Substitutions in a minibinder against archaeal prefoldin subunit alpha

The target was prefoldin subunit alpha from Archaea: MLVNMPKKKATKKKEETTESKKDSESSKAEPLSAKGKPLSTAAKLQTPEENIKLEQNKYIQLQLLDQQIKQVQQYLQTFDQQLVEIRSVISSLKELSTLKKGDQILAPIASGIFIKAKLEDNQEVRVNVGSSTVVTKSIEGAIKMLQEQEAEITQYRNDTLVKFNELMHQAEALQG

The starting binder was a 69-residue minibinder: MNIPLPSNGKPPTEEDLREVRRRLEERFKSPVRLQEFVPPLYEFFLLNRDPDYTEADGLIFPSGRVLEF

All structures and binding changes described here are computational predictions, not experimental observations.

The first candidate combined Q35R and P62R in the binder and was a better predicted binder than the start. P62, in a loop, had packed against target Y156, whereas R62 made a backbone hydrogen bond to it. Strand residue Q35 had only grazed target N4, and R35 found no lasting partner. The new bond may have helped, but the binder also shifted and neither substitution was tried alone. Both were kept.

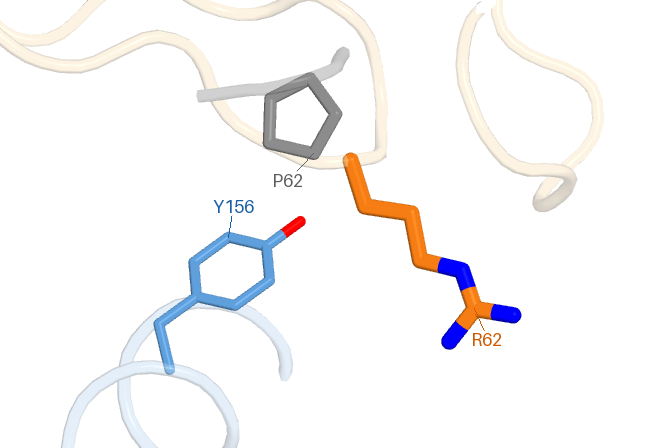
Binder P62R beside target Y156, with the old side chain in gray, the new one in orange and target residues in blue. Throughout, dashed lines are the polar contacts of just the one model drawn; some don't hold up in repeat predictions, and the text doesn't count them.

R65Y with F69Y was predicted to be very harmful relative to the best design so far. R65, on the binder's last strand, had rested against target Q149, and the terminal F69 against target Y75 and T78. The variant could not be placed reliably on the target. Losing a flexible, charged side chain or adding a hydroxyl to a packed ring could each have been responsible.

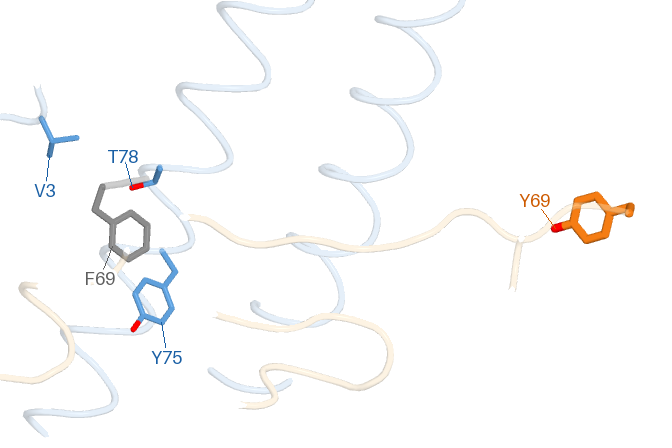
F69Y overlaid on the earlier pose, with target V3, Y75 and T78.

Pairing E43D with F69L gave a much poorer predicted binder. Strand residue E43 had both packed against target Y75 and hydrogen-bonded to it, and no dependable binding mode remained. Aspartate, one carbon shorter, may not reach that tyrosine, while leucine lacks the flat ring that F69 laid against it.

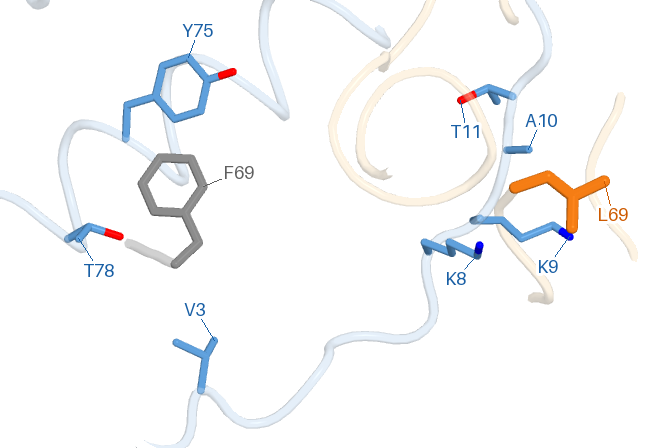
F69L overlaid on the earlier pose, with target residues including Y75 and T78.

L67E was predicted to be harmless, with no clear gain. On the binder's last strand, L67 had packed against target T78, F79 and Q82. Glutamate kept the T78 contact and hydrogen-bonded to Q82 but no longer touched F79. As the binder shifted, its L41 reached target F79, its R65 bonded to target Q82, and its V38 left target K163. These exchanges seem to have balanced out, and leucine stayed.

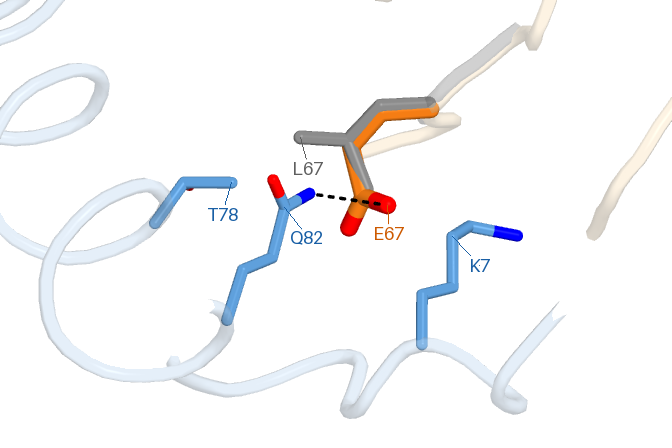
L67E near target K7, T78 and Q82, with the old binder overlaid on the new pose.

The next candidate, E43Y with A56W, was a far poorer predicted binder. Binder E43 had bonded to target Y75, which loop residue A56 only brushed. Two large rings may have crowded that tyrosine, and the carboxylate was gone too, but the variant's placement was too uncertain to tell.

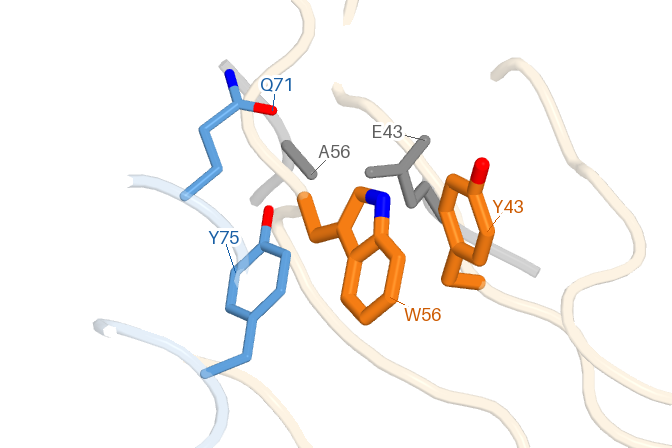
A56W and E43Y with target Q71 and Y75.

F37R was predicted to be severely harmful. From the binder's first strand, F37 had packed against target V72, Y75 and T160, and with arginine no convincing complex emerged. This largely nonpolar patch probably suits an aromatic ring and offers little to compensate a charge.

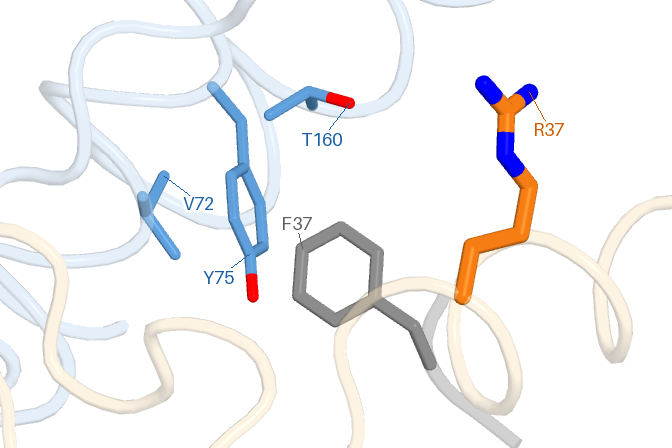
F37R overlaid on the earlier pose, with target V72, Y75 and T160.

A much poorer predicted binder also came from V38Q with F69V. Strand residue V38 had lain against target D159 and K163, and binder F69 against target Y75 and T78. The new position of the binder was unresolved. Glutamine is more polar than valine and less inclined to form strands, while valine covers much less surface than phenylalanine, so either change could have mattered.

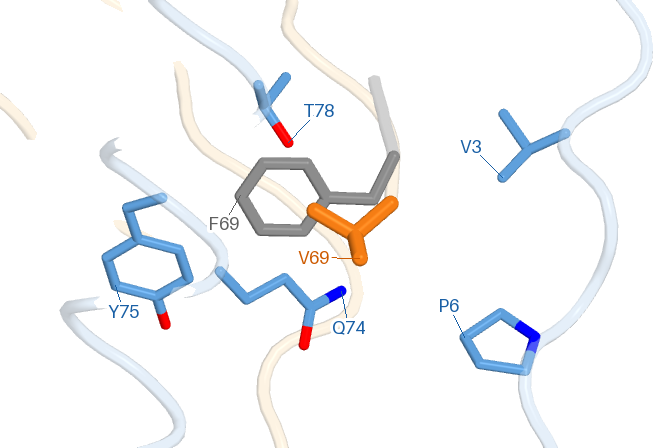
F69V overlaid on the earlier pose, with target residues including Q74, Y75 and T78.

T54A was predicted to be strongly harmful. Loop residue T54 had made a backbone hydrogen bond to target Q71, and the variant had no reliable placement. Since alanine retains the backbone groups, that contact does not readily explain the result. Threonine may have helped hold the loop in shape.

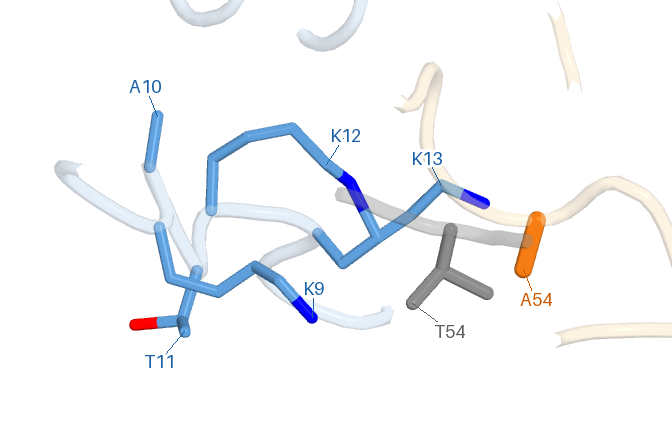
T54A with target K9, A10, T11, K12 and K13.

With I3Y, the design was a poorer predicted binder, though by a smaller margin. I3, in the binder's N-terminal loop, had no persistent target contact, yet tyrosine left the binding mode uncertain. The contacts offer no explanation.

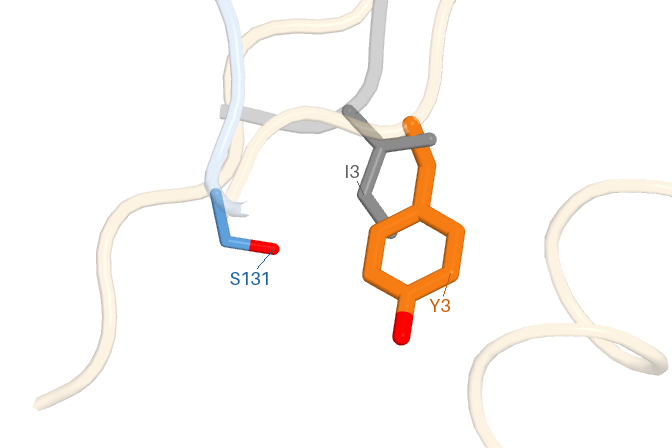
I3Y with target S131.

Together, E55R and L59V were predicted to be very harmful. Loop residue E55 had only skimmed target K9 and Q71, while strand residue L59 had packed against target Y75 and F79. No trustworthy arrangement was found for the variant. Valine may be too short to span the two rings, and reversing the charge near a target lysine may have been unfavorable.

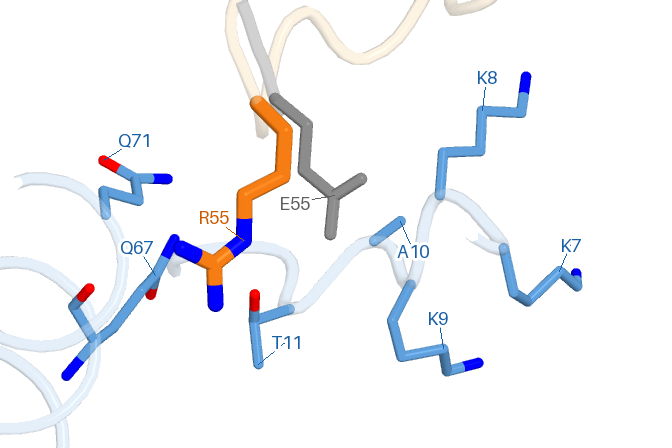
E55R overlaid on the earlier pose, with target residues including K9, Q67 and Q71.

R27I made a far poorer predicted binder. R27, in the binder's helix, had made only glancing contact with target S131, too little to explain why the complex became ill-defined. Isoleucine may have disturbed the binder itself, as it is hydrophobic and favors helices less than arginine does.

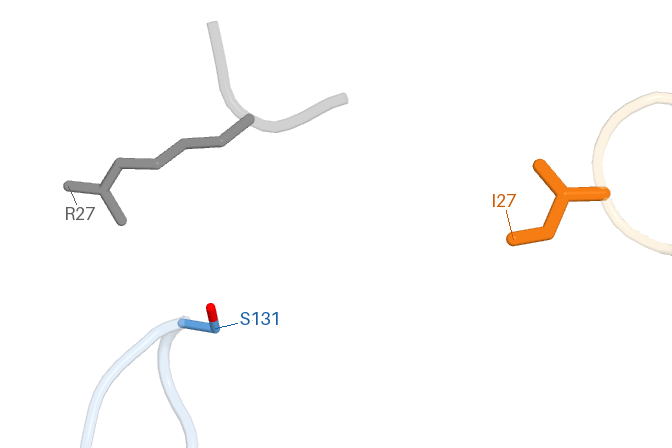
R27I overlaid on the earlier pose, with target S131.

On its own, A56F was predicted to be highly harmful. Binder A56 had sat just within reach of target Y75, and phenylalanine left no credible placement. Along with the earlier tryptophan candidate, this suggests that the loop has little room for a large ring.

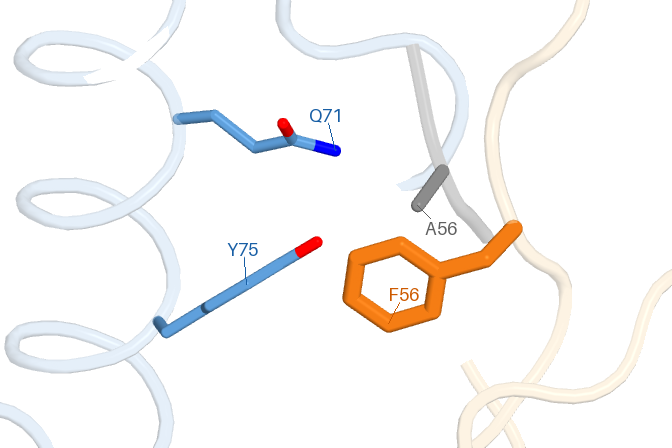
A56F with target Q71 and Y75.

The candidate carrying D52N and L67I was a better predicted binder. Binder loop position 52 had no stable target contact before or after. Binder I67 kept leucine's packing against target T78 and Q82 but lost F79. The binder moved, its R65 gaining a hydrogen bond to target Q82 and its V38 leaving target K163. Those changes had also accompanied L67E without benefit, so they do not explain the gain by themselves. Isoleucine's preference for strands or the removal of a negative charge may have contributed. Both substitutions entered the best design so far.

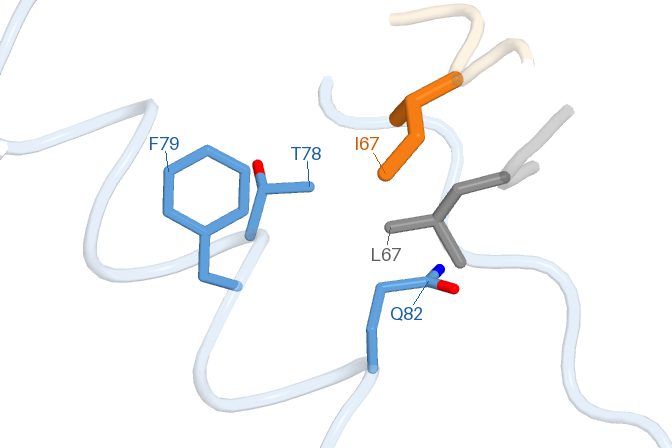
L67I with target T78, F79 and Q82.

N2Y was predicted to be helpful. In the binder's N-terminal loop, N2 had hardly touched target V129 and S131, whereas the longer tyrosine hydrogen-bonded to target Q149, plausibly anchoring the loop. In the shifted complex, binder V38, L41 and S63 gained packing against target Y156, F79 and Q149, respectively, while binder F61 lost target E152. The tyrosine was retained.

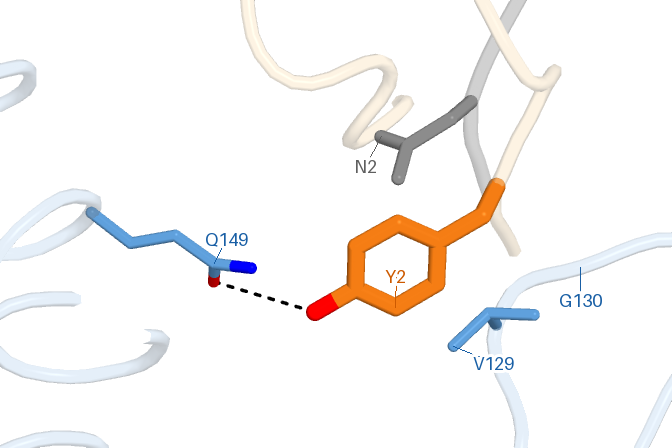
N2Y with target V129, G130 and Q149.

P40G gave a better predicted binder and was carried forward. Loop residue P40 had been in only slight contact with target Y156, while glycine made a backbone hydrogen bond to it. Binder V38 also regained target K163. Removing the proline ring frees a backbone NH and allows more conformations, which may have let the loop settle against the target helix.

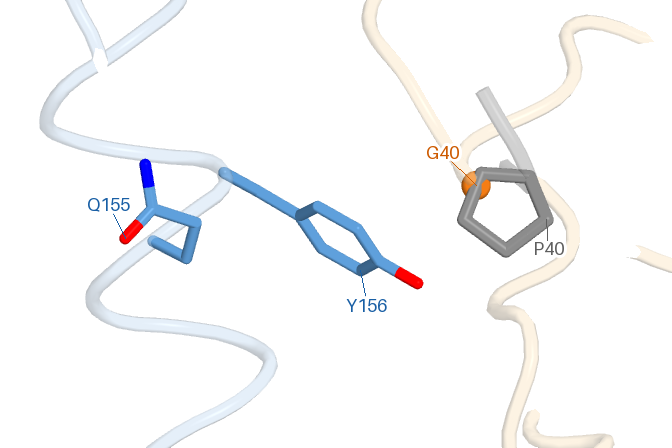
P40G with target Q155 and Y156.

The best design overall carried N2Y, Q35R, P40G, D52N, P62R and L67I. It was a far better predicted binder than the start, with a confidently modelled interface.

Its sequence was: MYIPLPSNGKPPTEEDLREVRRRLEERFKSPVRLREFVPGLYEFFLLNRDPNYTEADGLIFRSGRVIEF

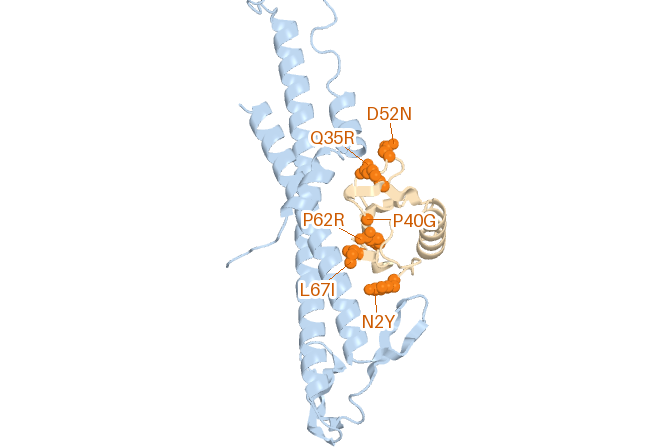
The final complex, with the target in pale blue, the binder in pale orange and side chains that differ from the start as orange spheres.

For this target, the predictions favor hydrophobic packing on the helical surface around Y75, F79 and Y156, supplied by binder F37, V38, L41, L59, F61 and F69. The evidence for an aromatic ring is clearest at 37, since positions 38, 59 and 69 changed only in pairs, and 41 and 61 were never varied. Around this core, they favor hydrogen bonds from binder E43 to target Y75, T54 to target Q71, Y2 to target Q149, R65 to target Q82 and Q149, and S63 to target E152. Beside target Y156, they favor backbone hydrogen bonds from binder G40 and R62 over proline contacts. Binder position 67 appears tolerant, with isoleucine in the best design.

The predictions argue against arginine at binder position 37, large rings at 56, alanine at 54, tyrosine at 3 and isoleucine at 27. They also suggest caution in shortening binder E43, L59 or F69, and in assuming that a residue with little target contact is free to change.